# Reworking a Nanobody Against a Colicin D Immunity Protein Domain

The target is a colicin D immunity protein domain-containing protein from an unclassified Chloroflexota bacterium.

Target sequence: MRPDDPRFATFPRETGPAQLRWFILQTAKGVLSIQEFLADFRSLHEAIERAGAPEYASPQEAKAIWDVLWAVEFCSPDISKEENPEDWYIPEEVLTIVRRSAEKLER

Starting nanobody, numbered sequentially from its first residue: QVQLVESGGGLVQAGGSLRLSCVVSGSTLSTSNVGWYRQAPGKQRELVAAILSVGKLRYVDSVKGRFTISKDNAKKTVYLQMNSLKPEDTADYFCNLDDEDSDDVNVWGQGTQVTVSS

Here is the predicted structure of the unmutated complex.
Amino acid sequence: MRPDDPRFATFPRETGPAQLRWFILQTAKGVLSIQEFLADFRSLHEAIERAGAPEYASPQEAKAIWDVLWAVEFCSPDISKEENPEDWYIPEEVLTIVRRSAEKLER
Amino acid sequence: QVQLVESGGGLVQAGGSLRLSCVVSGSTLSTSNVGWYRQAPGKQRELVAAILSVGKLRYVDSVKGRFTISKDNAKKTVYLQMNSLKPEDTADYFCNLDDEDSDDVNVWGQGTQVTVSS
């Protein structure tokens, strides 16, 4: 966590899906960069699962978050180094997916 | 509603093969991302192989060249062919389906156990 960063003043303290939702929303707004998002999002999800169960608020929230998890799993920071570049998203494509999920989360 | 049923797990000796099936009901496979995940006791669930609706493929390095994911849209079934099995492949294997044409379909199966004896 980044305790001295004012962007994180509203970061949810309780481990759970609200933290994933927050990351998606702040990245969609441009408060976090896509690079910052990609650096932390997967490990945050892993920590939440290790803590014993994500309790999503609804099937719609779970779906919106999982769309992003799927995109992150298929993202490469440099597709020119990948054996099959067409199997990967670039960060800009992931940001598009993050923004789409953010719209669903704010409904 | 949408259900995923895995089958094909079991006990096999190292070097052997198994074919897992994930049968989908209540959703459209052709618009869905599907992945096989596994979880060994005391470990986090990890991706093994996935196929996106747009055709992108992903394998974790430890299974590359040994496992093959495939799908049959007409039978609504996703397969994981597992060859050259090793004891470290021992885990509970789950499929996940995420229907991109839906706002609420992301579902897990109940899993199928794979045990590889040395």

All structures and binding effects described here were inferred by computation; none was observed in an experiment.

## 1. D to Y at position 98

The mutant with D to Y at position 98, scored against the target, showed a loss in predicted affinity. D98 sits in CDR3, where it packed against K63 and W70 of the target and formed a salt bridge with K63, although D67, another acid, lay close by. Tyrosine cannot supply the negative charge that paired with K63, which may explain the loss. The model did not place the new side chain reliably, so its contacts are unknown. The starting design remained the best design so far.

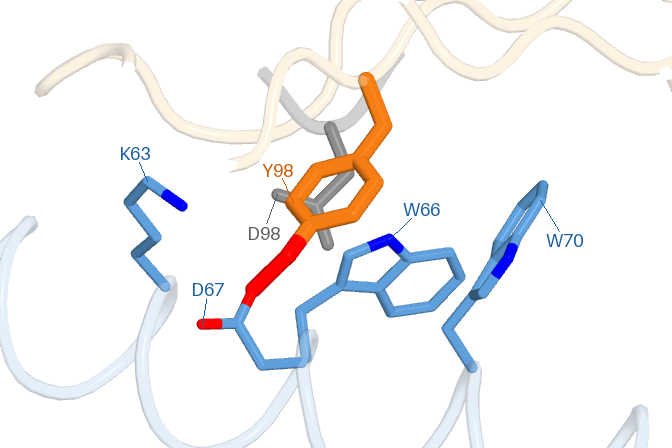
D to Y at position 98, with the old side chain in gray, the new one in orange and target residues K63, W66, D67 and W70 in blue. In every panel, a dashed line is a polar contact in that particular model; only those that persist from model to model count as bonds in the text.

## 2. L to Y at position 52

With L to Y at position 52, predicted binding deteriorated greatly relative to the best design so far. L52, in CDR2, had rested against three aromatic target residues, W70, F74 and Y89. Tyrosine is also partly greasy, but it is larger and carries a hydroxyl group, so it probably fitted this spot poorly. No dependable placement emerged for it, and the change was dropped.

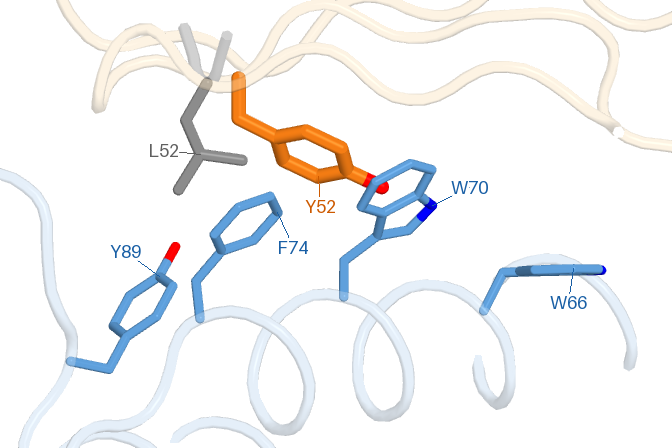
L to Y at position 52, shown with target residues W70, F74, Y89 and W66.

## 3. D to N at position 98

There was reason to expect that D to N at position 98 made binding neither stronger nor weaker. The asparagine gave up the salt bridge and packing with target K63, but still packed on W70 and now touched W66. Elsewhere, binder residues Q44 and N96 lost hydrogen bonds to the target, while E100, D103 and V105 gained contacts. Removing the charge ended the attraction to K63 but also the repulsion from D67, and the two effects may have roughly cancelled. The change was not carried forward.

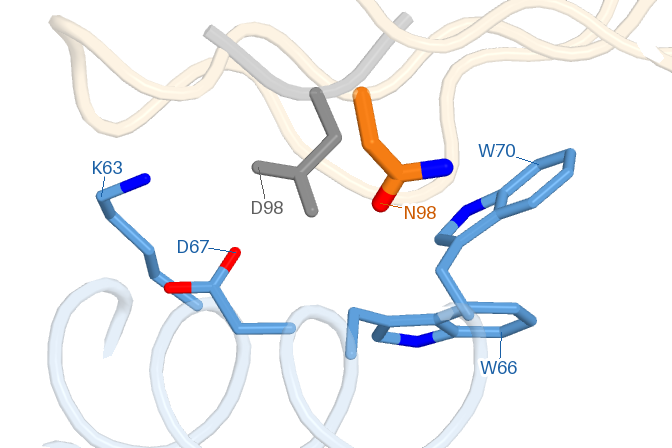
D to N at position 98, shown with target residues K63, W66, D67 and W70.

## 4. A to L at position 50 and R to D at position 58

The double mutant, A to L at position 50 with R to D at position 58, showed a large loss in predicted affinity when scored against the target. Both residues belong to CDR2. A50 had packed on target W70 and F74. R58 had formed a salt bridge with E73, hydrogen-bonded to that residue's backbone, and packed on F74 and W88. Aspartate would bring a negative charge towards the acidic E73, a likely source of repulsion, but the larger leucine may also have hurt. The pair cannot separate the two, and neither new side chain was placed with confidence. The best design so far was unchanged.

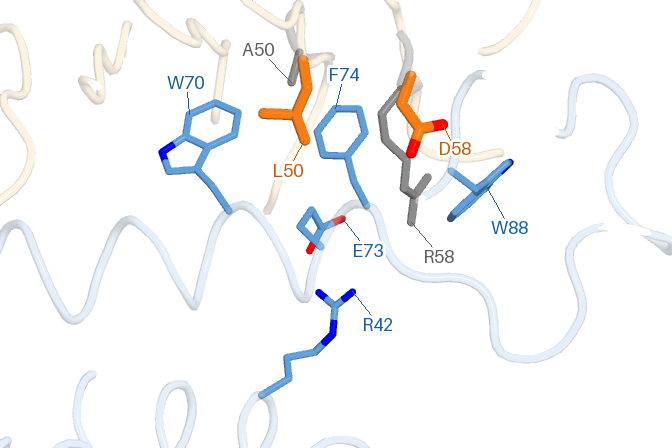
A to L at position 50 and R to D at position 58, laid onto the earlier design's pose, with target residues W70, E73, F74, W88 and R42.

## 5. K to P at position 56

Relative to the best design so far, the mutant with K to P at position 56 was predicted to bind far worse. K56, in CDR2, had been one of the busiest binder residues: its side chain packed on target F74, D87, W88 and Y89 and hydrogen-bonded to the backbone of E86 and W88. Proline is short and uncharged, and its side chain cannot form those hydrogen bonds, which probably accounts for much of the loss. Its own pose was uncertain. Lysine was kept.

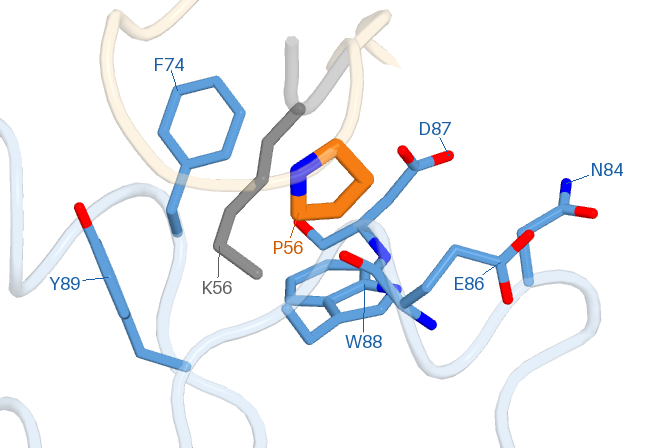
K to P at position 56, laid onto the earlier design's pose, with target residues F74, E86, D87, W88, Y89 and N84.

## 6. N to H at position 33

There was reason to expect that N to H at position 33 made binding to the target stronger. This CDR1 residue packed on target W70 both before and after the change. The gain was predicted even though K56 of the binder lost its packing on W88 and its hydrogen bond to the W88 backbone. Histidine brings an aromatic ring, which may suit the indole of W70 better than asparagine's amide does. The mutant became the best design so far, and H33 was carried forward.

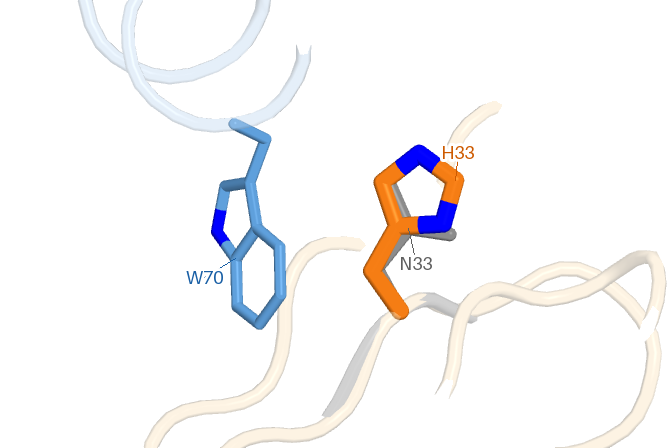
N to H at position 33, shown with target residue W70.

## 7. D to Y at position 98, with H33 in place

This mutant repeated D to Y at position 98, now beside H33; scored against the target, it showed no clear change in predicted affinity. Here the tyrosine was placed. It packed on target K63, W66 and W70, and hydrogen-bonded to D67 and to the backbone of K63 and D67. In exchange, the salt bridge from D98 to K63 was gone, N96 lost its hydrogen bond to W70, and D103 lost its salt bridges with target K104 and R107. Gains and losses may have balanced. The best design so far still carried D98.

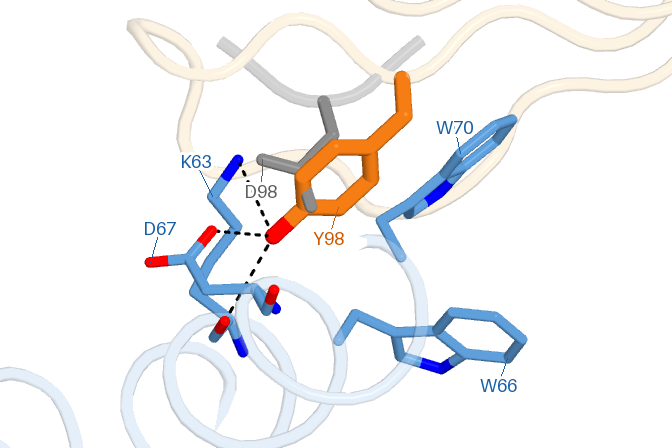
D to Y at position 98 in the design carrying H33, shown with target residues K63, W66, D67 and W70.

## 8. D to Y at position 98 and D to E at position 101

With D to Y at position 98 and D to E at position 101 made together, predicted binding improved relative to the best design so far. Y98 made the same contacts as in the previous mutant. Residue 101, also in CDR3, had no steady contact with the target as either acid, while neighboring D104 gained a backbone hydrogen bond to K63. Since Y98 alone had changed little on this same background, the glutamate seems to have helped alongside it, but the contacts do not show how. Both changes were carried forward.

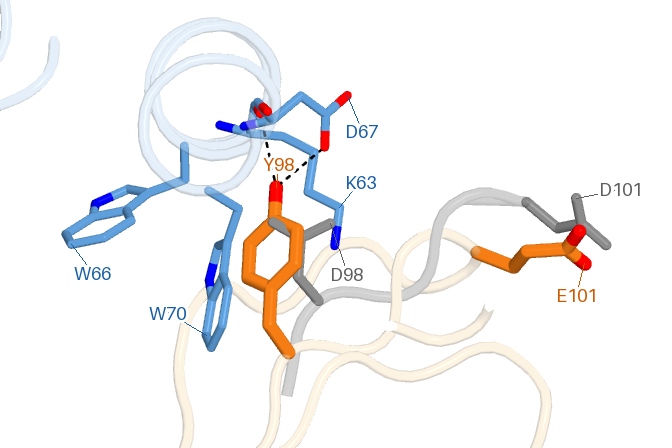
D to Y at position 98 and D to E at position 101, shown with target residues K63, W66, D67 and W70.

## 9. D to T at position 99

There was reason to expect that D to T at position 99 made binding much weaker. D99, in CDR3, contacted the target through its backbone, which hydrogen-bonded to K63. Threonine has the same backbone, so that contact alone does not explain the size of the loss. The new residue could not be placed confidently, leaving the cause open. D99 stayed.

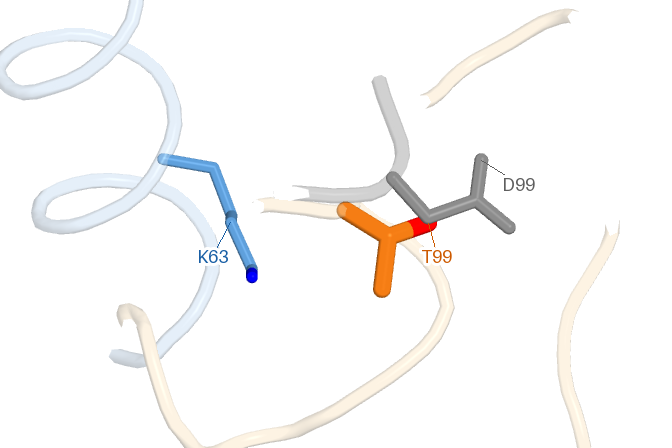
D to T at position 99, shown with target residue K63.

## 10. V to S at position 34

The mutant with V to S at position 34, scored against the target, showed a gain in predicted affinity. This CDR1 residue lies at the edge of the interface, and valine and serine alike made only marginal contact with target W70. The contacts therefore offer no direct explanation. Serine is smaller and more polar, so any benefit may come from how CDR1 itself settles. S34 joined the best design so far.

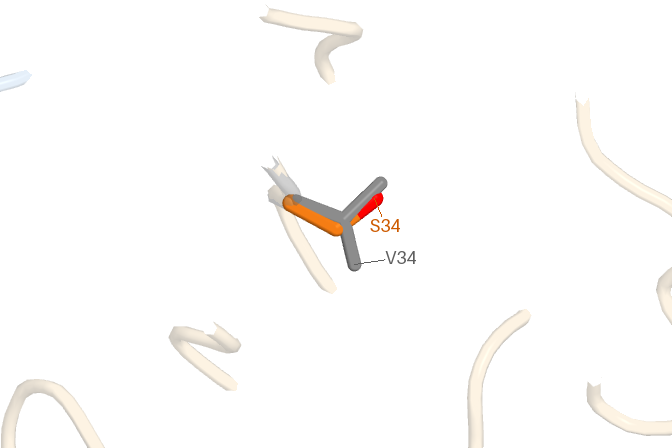
V to S at position 34, where no target residue is close enough to be drawn.

## 11. L to N at position 52

With L to N at position 52, predicted binding deteriorated relative to the best design so far. Asparagine kept the packing on target F74 and gained a hydrogen bond to Y89, but lost leucine's packing on W70 and Y89. Nearby, L57 lost its backbone hydrogen bond to D87. One new polar contact probably did not repay the greasy surface given up among these aromatic residues. L52 was retained.

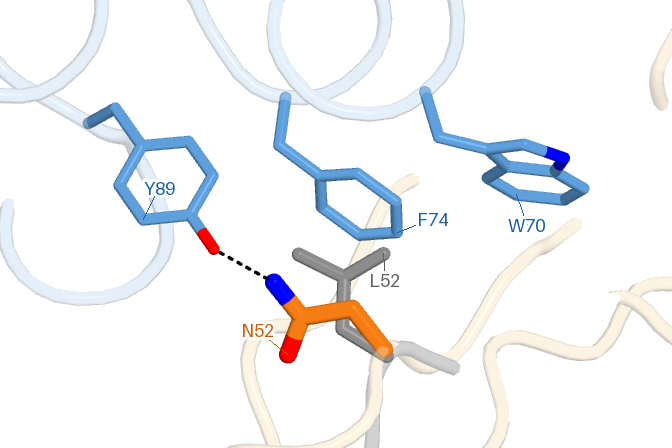
L to N at position 52, shown with target residues W70, F74 and Y89.

## 12. R to Y at position 58

There was reason to expect that R to Y at position 58 made binding far weaker. In CDR2, R58 held target E73 through a salt bridge and a hydrogen bond to its backbone, while packing on F74 and W88. Tyrosine could still offer a ring to the aromatic residues, but it has no positive charge to pair with E73, the likeliest reason for the loss. Its placement was not reliable. Arginine stayed.

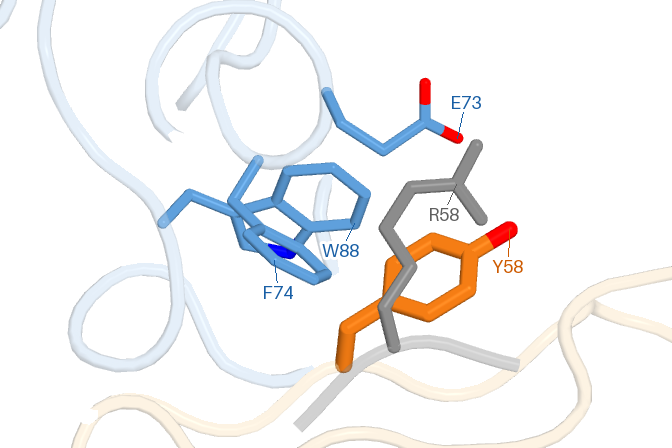
R to Y at position 58, shown with target residues E73, F74 and W88.

## 13. S to I at position 34

The mutant with S to I at position 34, scored against the target, showed a large loss in predicted affinity. The isoleucine made no steady contact with the target, and S34 had made very little. V105 in CDR3 gained packing on K63, which did not rescue the design. Isoleucine is bulkier and greasier than serine, and may have disturbed the binder's own loop rather than any direct contact. S34 was kept.

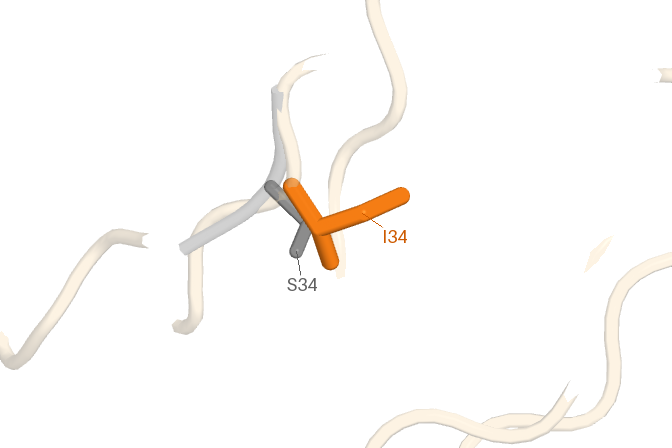
S to I at position 34, where no target residue is close enough to be drawn.

## 14. E to T at position 100

With E to T at position 100, predicted binding improved relative to the best design so far. Both side chains, in CDR3, only grazed target K63, so contacts do not account for the gain. The loop already holds acids at positions 99, 101, 103 and 104, and removing one more negative charge may have eased repulsion among them. T100 was carried forward.

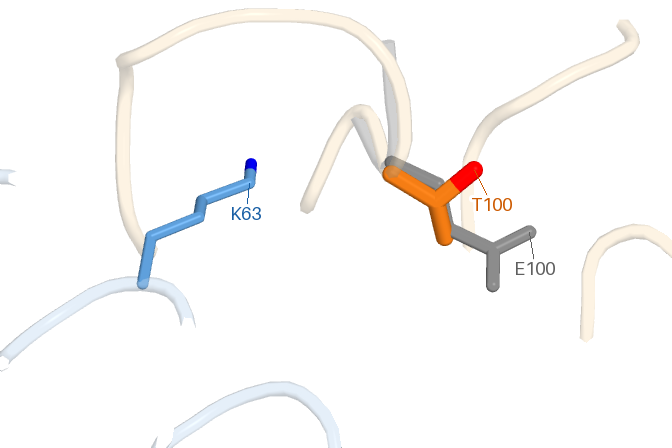
E to T at position 100, shown with target residue K63.

## 15. H to N at position 33 and Y to N at position 98

There was reason to expect that H to N at position 33 and Y to N at position 98, made together, left binding far weaker. N33 still packed on target W70. N98 hydrogen-bonded to K63 and D67 and packed on K63 and W70, but no longer touched W66. D104 and N106 lost hydrogen bonds to K63 and W70, while A50 gained packing on W70. Two aromatic rings had gone from a surface rich in tryptophan, a plausible cause, though the shares of the two changes cannot be told apart. Neither was kept.

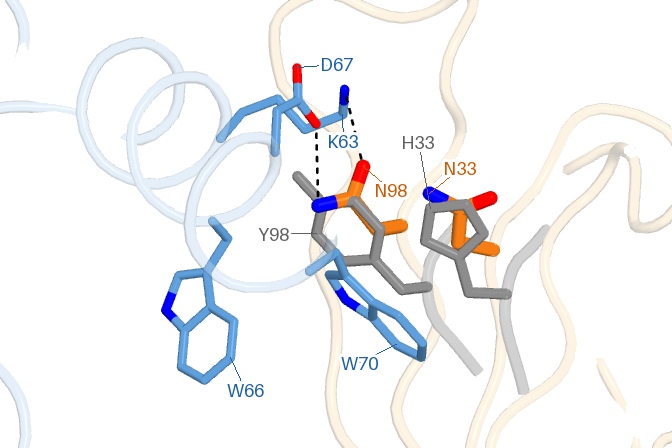
H to N at position 33 and Y to N at position 98, shown with target residues K63, W66, D67 and W70.

## 16. N to W at position 106

The mutant with N to W at position 106, scored against the target, showed a large loss in predicted affinity. N106, in CDR3, had hydrogen-bonded to target W70. Tryptophan lost that bond and packed on W66 and W70 instead. The extra packing evidently did not compensate in the model, perhaps because so large a side chain crowds the neighboring contacts. Asparagine stayed.

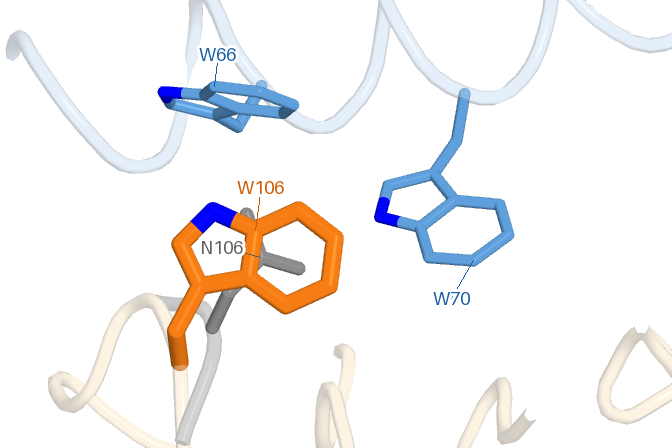
N to W at position 106, shown with target residues W66 and W70.

## 17. Y to H at position 98

With Y to H at position 98, predicted binding deteriorated greatly relative to the best design so far. Histidine still packed on target W66 and W70 and hydrogen-bonded to D67, but it lost the hydrogen bonds to the backbone of K63 and D67 and the packing on both residues. D104 and N106 also lost hydrogen bonds, while T100 gained a backbone one to K63. The smaller ring probably could not cover what tyrosine had covered. Y98 was retained.

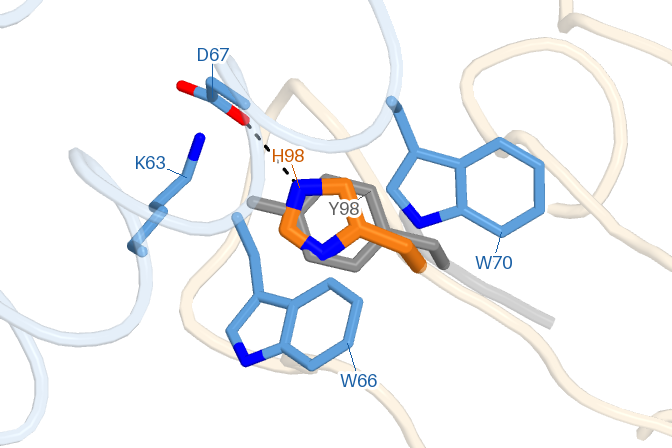
Y to H at position 98, shown with target residues K63, W66, D67 and W70.

## 18. H to Y at position 33 and L to S at position 57

There was reason to expect that H to Y at position 33 and L to S at position 57, made together, left binding far weaker. H33 had packed on target W70. L57, in CDR2, had packed on D87 and formed a backbone hydrogen bond to it. Serine offers less side chain for packing, and tyrosine is larger than histidine; either could have done harm, and the pair does not say which. Neither new residue was placed with confidence, and the best design so far stood.

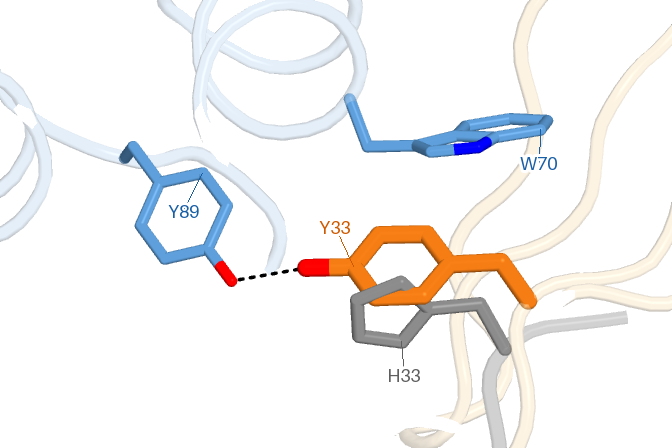
H to Y at position 33, from the mutant that also carried L to S at position 57, shown with target residues W70 and Y89.

## 19. T to D at position 100

The mutant with T to D at position 100, scored against the target, showed a large loss in predicted affinity. T100 had barely met target K63, and the aspartate had no trustworthy pose. An acid might have been expected to attract K63, but here it also restored negative charge to an already acidic loop, which may have outweighed any benefit. T100 was kept.

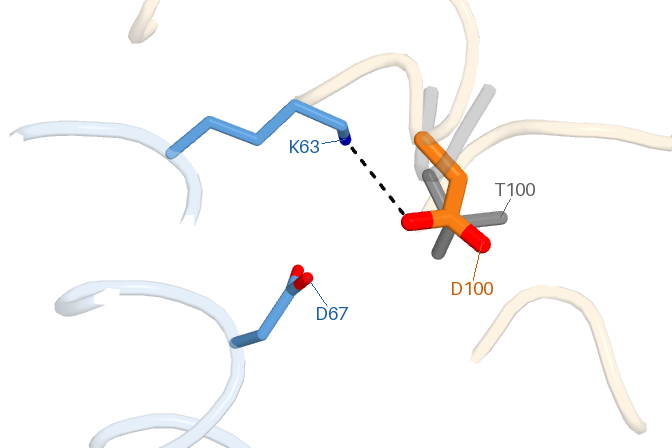
T to D at position 100, shown with target residues K63 and D67.

## The best design overall

The best design overall was the mutant from trial 14. It differed from the start by N to H at 33, V to S at 34, D to Y at 98, E to T at 100 and D to E at 101, and its predicted binding was far stronger than the starting design's.

Final sequence: QVQLVESGGGLVQAGGSLRLSCVVSGSTLSTSHSGWYRQAPGKQRELVAAILSVGKLRYVDSVKGRFTISKDNAKKTVYLQMNSLKPEDTADYFCNLYDTESDDVNVWGQGTQVTVSS

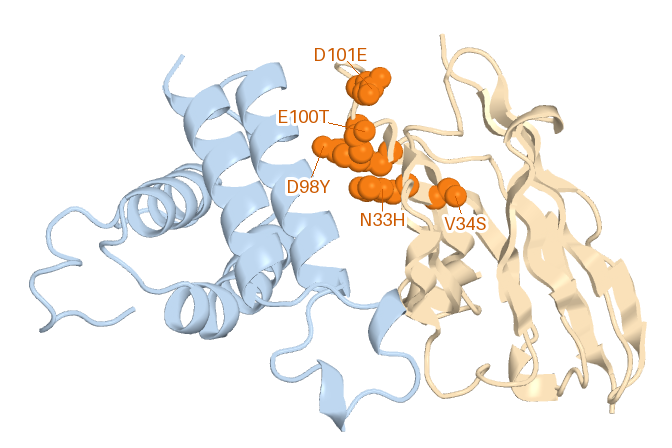
The whole final complex, with the target in pale blue, the binder in pale orange and the side chains that differ from the start as orange spheres.

## What this target wants from a binder

The predictions favor a binder that meets the aromatic surface of W66, W70, F74, W88 and Y89 with well-sized side chains and answers the charges around it.

In CDR2, position 52 favored a greasy leucine over tyrosine or asparagine. Position 56 favored a long lysine that reaches the backbone of E86 and W88. Position 58 favored arginine, whose positive charge pairs with E73; tyrosine did badly alone, and aspartate did badly in a pair. Positions 50 and 57 were changed only alongside others, so their preferences remain uncertain.

In CDR1, histidine at 33 was favored over asparagine against W70, while tyrosine there was tried only in a losing pair. Position 34 favored small, polar serine over valine or isoleucine, for reasons the contacts do not reveal.

In CDR3, tyrosine at 98 could engage K63, W66, D67 and W70 together, but its value depended on its surroundings: it lost ground in the starting design, changed little beside H33, and gained with E101. Once it was in place, histidine did far worse. Position 99 favored aspartate over threonine, and position 100 favored threonine over either acid. Asparagine at 106 was favored over tryptophan.

The predictions advise against losing the positive charge facing E73, shortening the lysine at 56, adding bulk at 34 or 106, and returning an acid to position 100. They also suggest that more packing does not by itself make a better binder.